The target is an antibiotic biosynthesis monooxygenase from Bacillota, or possibly one domain of it.

Target sequence: MIKVIAKSIIKDGELEKVIDLYDELVQKTRQEDGCISYDLFQDINNENILTIVEQWESEEHLETHKKTVHFTRIVPQISDKRLNSEINILTKLK

Starting binder sequence: DEAEYEKYYDEIEQRIWEKLKAMGFSDEEIEEFIEMFREFRSNGDPFKSLLDLVQEFLEELGEEYDEELFDQILSVIVDILIF

A model of the two together, with the target as the first chain:
Amino acid sequence: MIKVIAKSIIKDGELEKVIDLYDELVQKTRQEDGCISYDLFQDINNENILTIVEQWESEEHLETHKKTVHFTRIVPQISDKRLNSEINILTKLK
Amino acid sequence: DEAEYEKYYDEIEQRIWEKLKAMGFSDEEIEEFIEMFREFRSNGDPFKSLLDLVQEFLEELGEEYDEELFDQILSVIVDILIF
Repeated sequence: MIKVIAKSIIKDGELEKVIDLYDELVQKTRQEDGCISYDLFQDINNENILTIVEQWESEEHLETHKKTVHFTRIVPQISDKRLNSEINILTKLK
Repeated sequence: DEAEYEKYYDEIEQRIWEKLKAMGFSDEEIEEFIEMFREFRSNGDPFKSLLDLVQEFLEELGEEYDEELFDQILSVIVDILIF
């Protein structure tokens, strides 16, 4: 089981576009084999800080996700609208 | 031949540069890919993906389709972008 925590700081003026892009990405990603959960969160103190919390059955499922049409079409566009990002790819210890 | 990428390339583009250089691509080949990638990210074409971009790059190099090379390049890019 793999957990991904992906925090992004979005450029001023781009937030609505990024949320719209995430609408499709979240919906299609949740339909993938091996996707346990895929959820978008917004920081309650700073609306431009978005976090995706993902859970995958295996690293192989995560590798497949990165090569889907929806990932390869949408994620590059989102990446163009970030100021900064921080990502942790985690396995569960306890 | 040292890349001038530091002057005009963002952090993602710089990481792509480093990975493609480690794979053995020339500075000129990498500059071409980075220019293609930059336009791809900024234009938001709803019908184009990184799969299409990598294919176009290999076609411009004059290579017949090589599934292994295609997958290697794609993997490098998506590993940088997973976030």

All structures and binding effects here are model predictions, and experiments might show otherwise.

The binder mutant S42D+P46G+L51V+I82F is predicted to destabilize the complex greatly, so the starting design remains the current lead. On the binder, F82 extends its packing from target K66 to F71 and I87, but the shorter V51 only grazes target T72 and G46 loses a faint contact with target R73. D42 also places a negative charge near target D80, and the resulting repulsion may contribute.

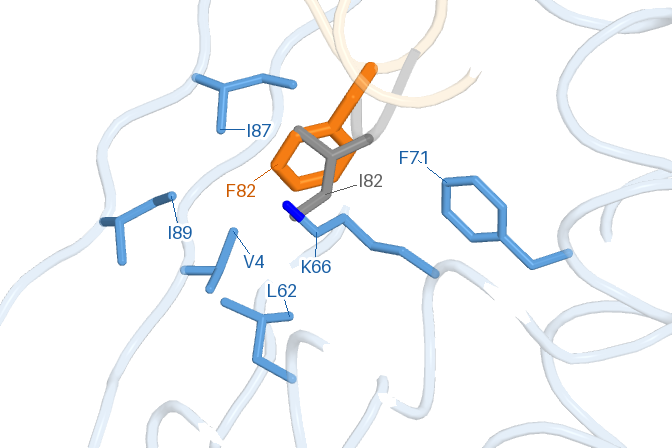
I82F near target K66, F71 and I87, with the old side chain gray, the new one orange and target residues blue. Here and below, any dashes link polar atoms that lie close in one sampled model; the text goes by what most predictions agree on, which may be fewer bonds.

With L50T+D71G, predicted affinity falls steeply and the mutant has no reliable docked structure. Binder L50, in helix 4, normally lies against target T72 and P76 and shares a backbone hydrogen bond with T72, whereas binder D71 only brushes target K67. Threonine offers less hydrophobic surface and glycine could loosen helix 5, so either edit might be responsible.

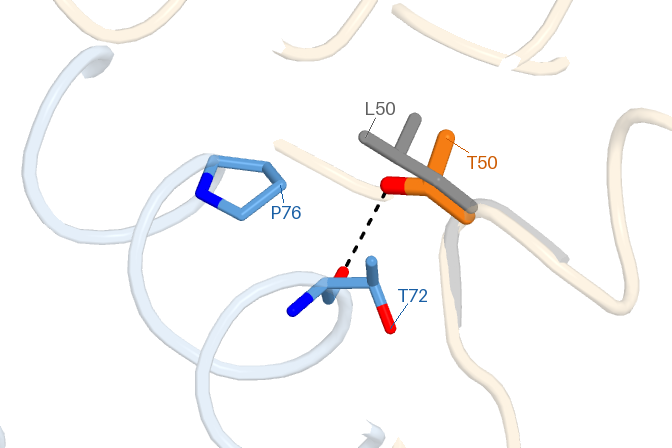
L50T beside target T72 and P76.

S49A+L81F is computed to be highly unfavorable, and its placement is also uncertain. In the current lead, the binder's loop residue S49 rests on target T72 and R73, and L81 in helix 5 rests on target P76. The missing hydroxyl or the bulkier ring could disturb this fit.

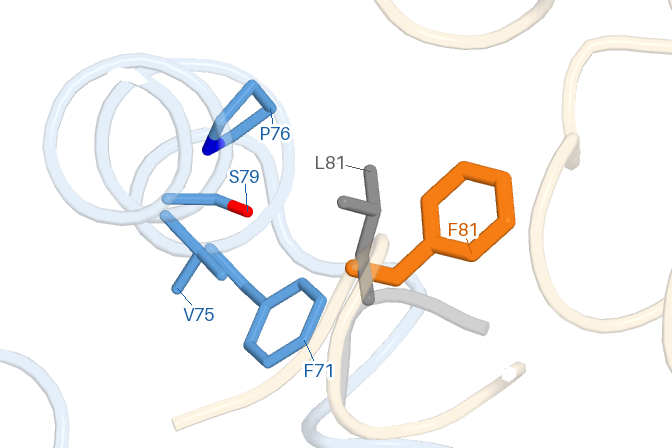
L81F near target F71, V75, P76 and S79.

S49N alone gives much lower predicted affinity, with no dependable binding mode. Serine may suit the binder loop beside target T72 and R73 better than the larger asparagine, although no new contacts are available to confirm this.

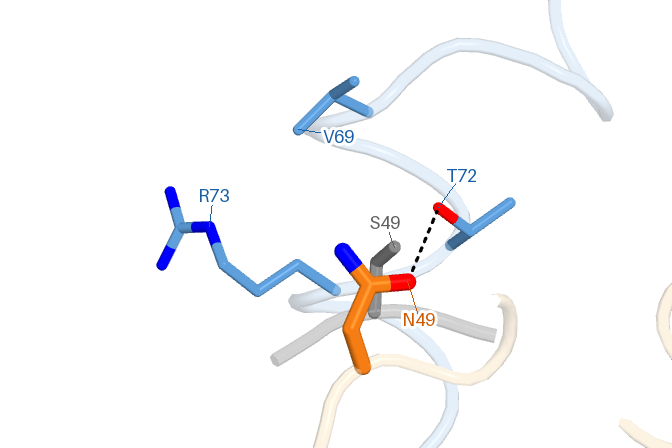
S49N beside target V69, T72 and R73.

E6Q+S49N+L51I+F83Q is predicted to destabilize the complex severely, and the model cannot place it with confidence. Binder E6 has no lasting target contact, but L51 and F83 normally lean on target T72 and I87, respectively. Since S49N is damaging by itself, this mutant says little about the other edits.

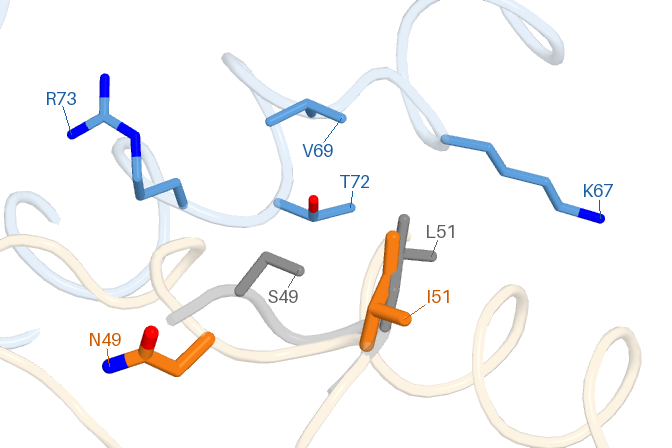
L51I and S49N, laid onto the earlier design's pose, near target K67, V69, T72 and R73.

Predicted affinity rises with L51Q+I82M, which becomes the current lead. Binder Q51 keeps leucine's packing on target T72 while adding hydrogen bonds to that residue and to the backbone of target K67. The flexible M82 reaches beyond target K66 to L62 and I87, although binder S49 slips off target R73. Both the amide bonds and the wider hydrophobic contact plausibly help, but their shares cannot be separated.

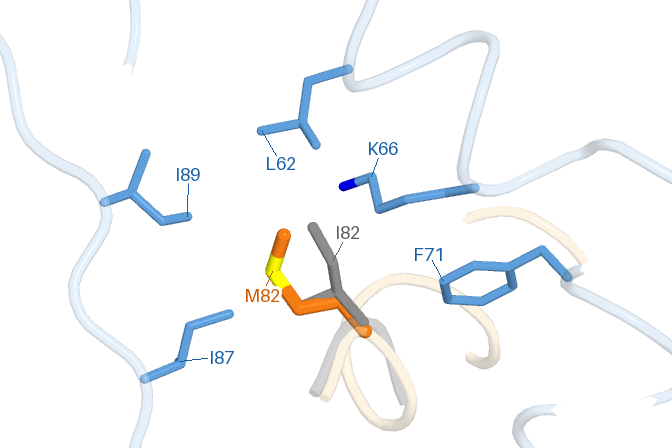
I82M among target L62, K66, F71 and I87.

E60Q leaves predicted affinity essentially unchanged and is not kept. Neither side chain at this helix 4 position engages the target steadily. Elsewhere, the backbone of binder F83 trades a hydrogen bond with target R82 for one with S85.

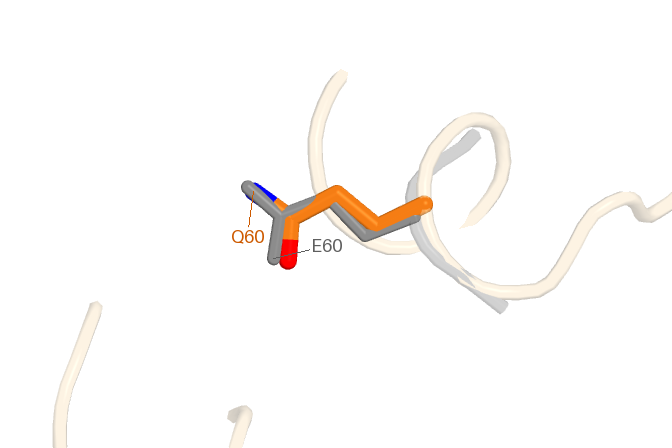
E60Q, with no target residue close enough to be drawn.

E6Q+F40L is computed to be about neutral, so the current lead stands. Binder position 6 stays clear of the target, and L40 in helix 3 covers target P76 as phenylalanine does, suggesting that an aromatic ring is unnecessary. The bond from binder F83 to target R82 again disappears without evident cost.

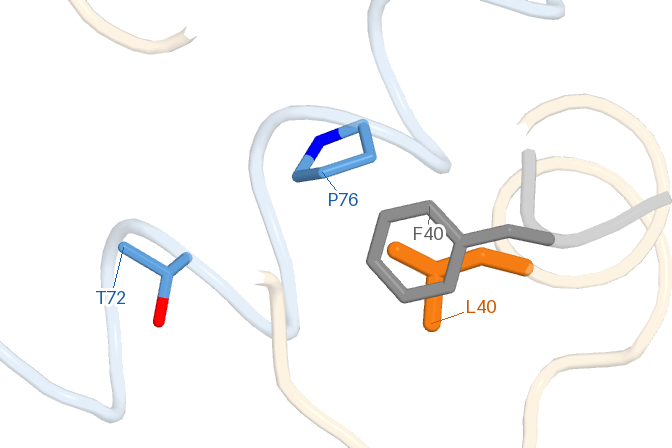
F40L near target T72 and P76.

For P46E+S49N+S75A+L81E, predicted affinity is far lower. Binder E46 loses proline's backbone hydrogen bond to target R73, and A75 lacks the hydroxyl that bonds to target K67. Binder L74 and V78 also lose their packing on target K67 and F71, respectively. E81 gains a hydrogen bond to target S79 and N49 reaches target R73, but these gains apparently cannot offset the weakened grip of helix 5.

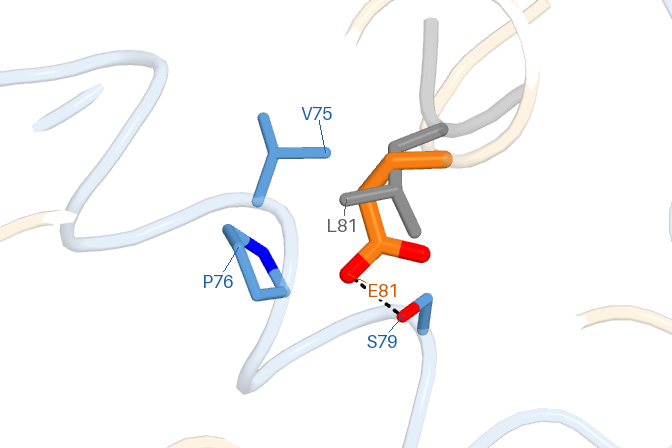
L81E beside target V75, P76 and S79.

F83Q is computed to be unfavorable in the current lead. The binder's terminal phenylalanine lies on I87 in a target strand and bonds through its backbone to target R82, whereas glutamine only skims target S85 and I87. Because the R82 bond has already proved dispensable, the lost hydrophobic packing is the likelier cause.

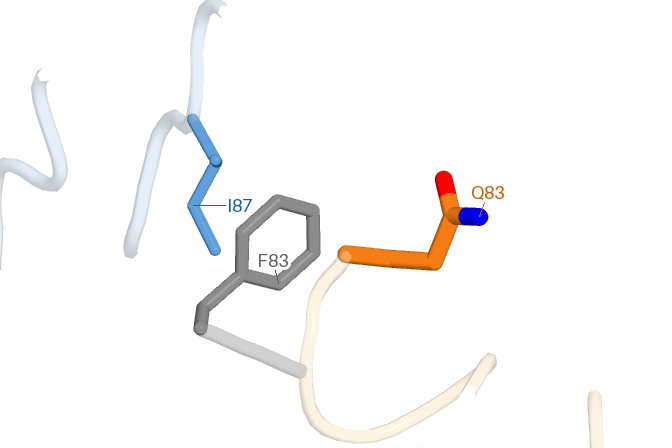
F83Q near target I87, with the old binder laid onto the new pose.

Predicted affinity also falls with S49N+V78S. Binder N49 fits against target T72 and R73 here, so asparagine can be accommodated. In helix 5, S78 keeps valine's contact with target K66 but loses target F71. A small polar group is probably a poor partner for that ring, though S49N may share the blame.

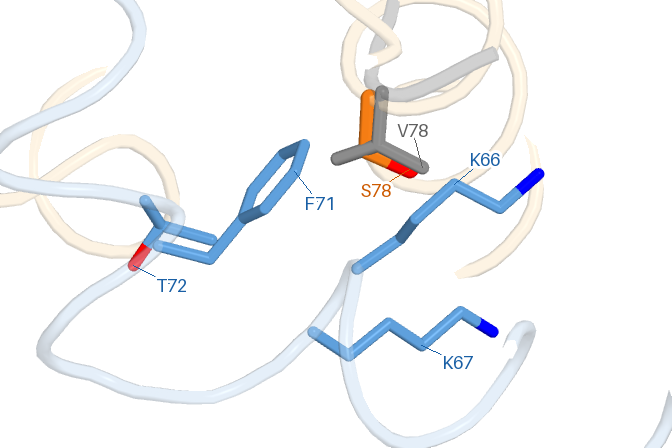
V78S near target K66, K67, F71 and T72.

S42H+K48A+V78I+F83P is predicted to destabilize the complex substantially. Binder H42 and A48 remain peripheral, I78 extends its packing to target K67 and T72, and P83 retains only faint contact with target R82 and I87. Meanwhile, binder P46 and S75 lose their hydrogen bonds to target R73 and K67, and binder S49 leaves target T72. Added bulk at position 78 may displace these neighbors, but no edit is isolated.

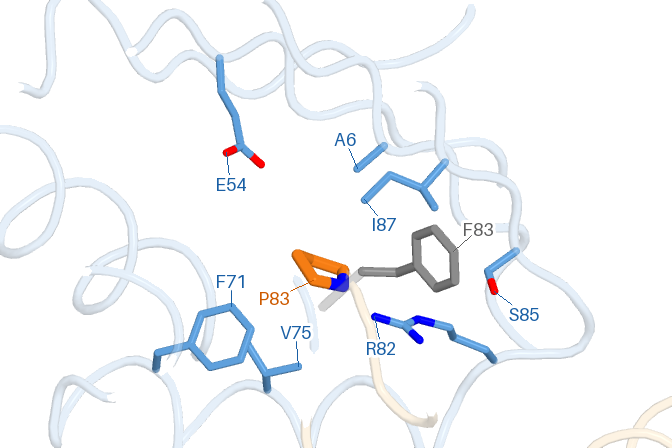
F83P near target R82, S85 and I87.

Predicted affinity is higher for E4A+F40L+N43G+V54I, and this mutant takes over as the current lead. The edited binder residues change little at the interface: A4 grazes target L83, L40 still covers target P76, G43 stays marginal to target Q77, and I54 makes no steady contact. The unedited binder Y5, however, now packs against target K11 and hydrogen bonds to target D80, while binder F83 loses its bond to target R82. The benefit may be indirect, perhaps through a shift of helix 1.

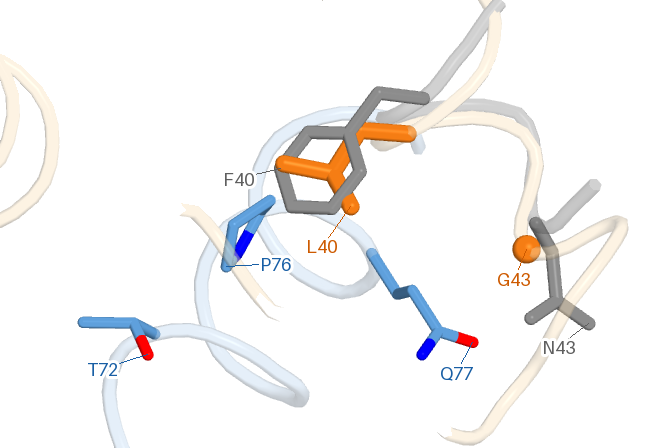
F40L and N43G near target T72, P76 and Q77.

R41H+L74N is computed to be strongly unfavorable and yields no trustworthy docked structure. Binder R41 normally reaches from helix 3 across target P76 and D80 and hydrogen bonds to both the side chain and backbone of target S79. Histidine is probably too short to do the same, while N74 removes the hydrophobic side chain that lies along target K67.

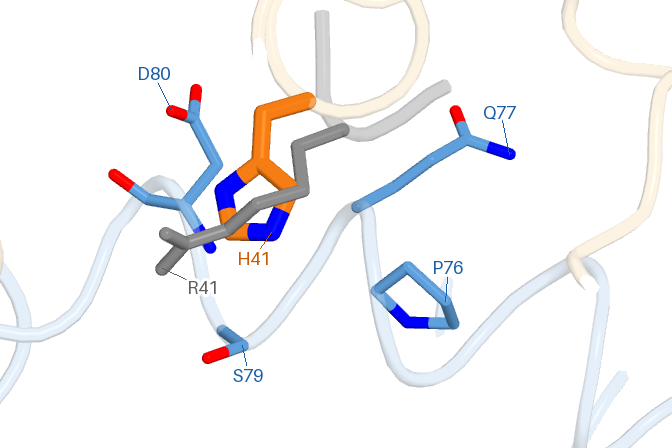
R41H facing target P76, Q77, S79 and D80.

With R41L alone, predicted affinity falls sharply. Leucine still packs against target P76 and D80 but cannot form either hydrogen bond to target S79. Binder Y5 and Y8 also lose contacts, although binder L50 gains packing on target P76. This suggests that arginine's polar tip supplies an anchor that packing cannot replace.

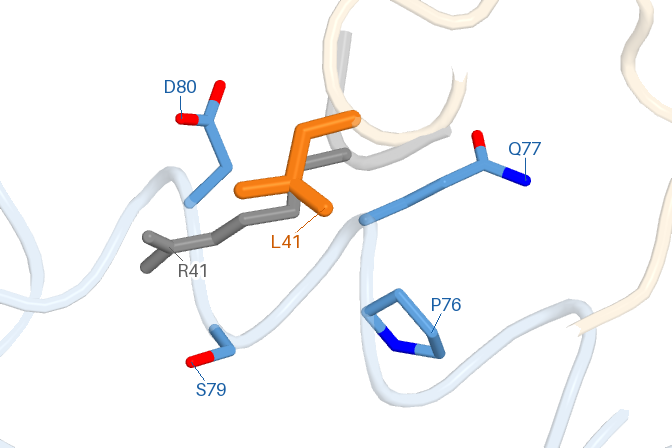
R41L facing target P76, Q77, S79 and D80.

F83Q, now made in the newer background, is predicted to stabilize the complex and becomes the current lead. Here binder F83 offers a backbone hydrogen bond to target S85 but no firm packing on target I87, so replacing the ring may cost less than before. Yet Q83 only brushes those residues, and binder Y5 loses its contacts with target K11 and D80. The contacts do not explain the gain.

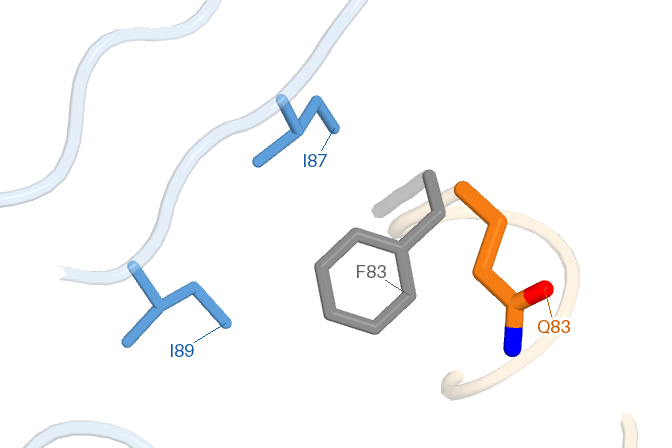
F83Q near target I87 and I89.

F37M+L50Y+D79E+L81Q has far lower predicted affinity and cannot be reliably positioned. Binder F37 lies at the fringe of target P76, but the other edits alter firmer contacts: binder L50 on target T72, L81 on target P76, and the salt bridge from D79 to target K66. Tyrosine's bulk, glutamine's polarity or glutamate's longer reach near the negative target E63 could each contribute.

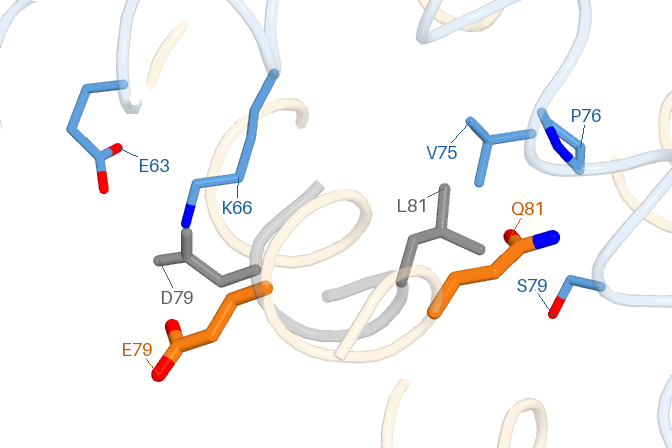
L81Q and D79E near target E63, K66, P76 and S79.

F57W makes no appreciable difference to predicted affinity and is not carried forward. Neither aromatic side chain at this helix 4 position holds a contact with the target.

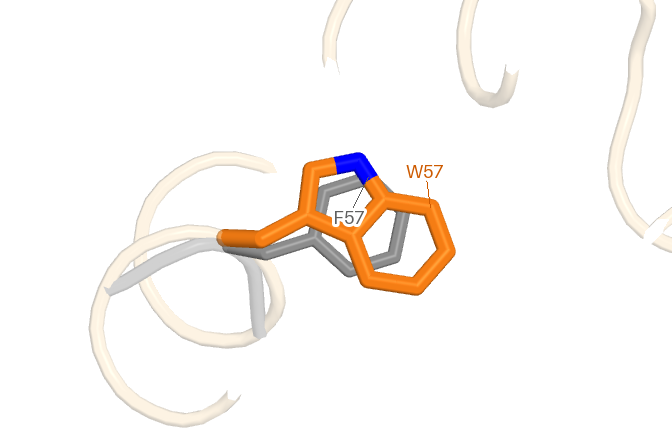
F57W, with no target residue near enough to be shown.

The best design overall carries E4A+F40L+N43G+L51Q+V54I+I82M+F83Q. Its interface is modelled with confidence, and its predicted affinity is much higher than that of the starting binder.

Final binder sequence: DEAAYEKYYDEIEQRIWEKLKAMGFSDEEIEEFIEMFRELRSGGDPFKSLQDLIQEFLEELGEEYDEELFDQILSVIVDILMQ

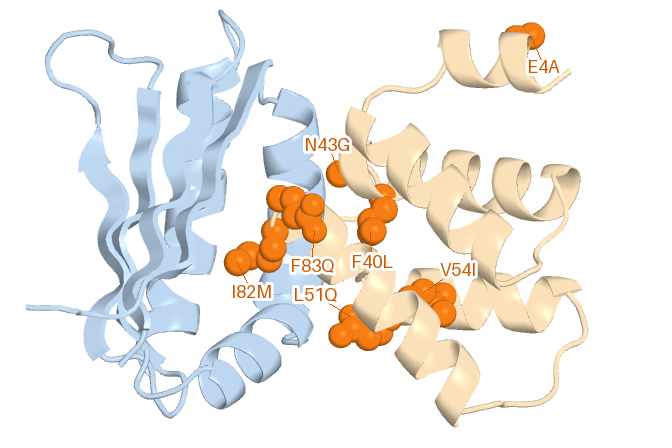
The final complex, with the target pale blue, the binder pale orange and side chains that differ from the start as orange spheres.

The predictions favor a binder that covers the target's largely helical surface from K66 to D80 with hydrophobic side chains and well-placed hydrogen bonds. The clearest requirements are arginine at binder position 41, bonding to target S79, and serine rather than asparagine at 49, beside target T72. Leucine or phenylalanine at binder position 40 suits target P76. Glutamine at 51, bonding to target K67 and T72, is favored together with methionine at 82, which finally rests on target K66 and F71.

Evidence from combined edits also supports keeping binder L50 on target T72, L81 on target P76, L74 on target K67, and V78 on target K66 and F71. The same holds for the polar links from binder P46, S75 and D79 to target R73, K67 and K66, respectively. The predictions argue against stripping these hydrogen bonds, making the hydrophobic positions polar, or placing negative charge near target D80. The preferred residue at binder position 83 depends on the rest of the design, while the edits tried at the noncontacting positions 57 and 60 offer no predicted benefit.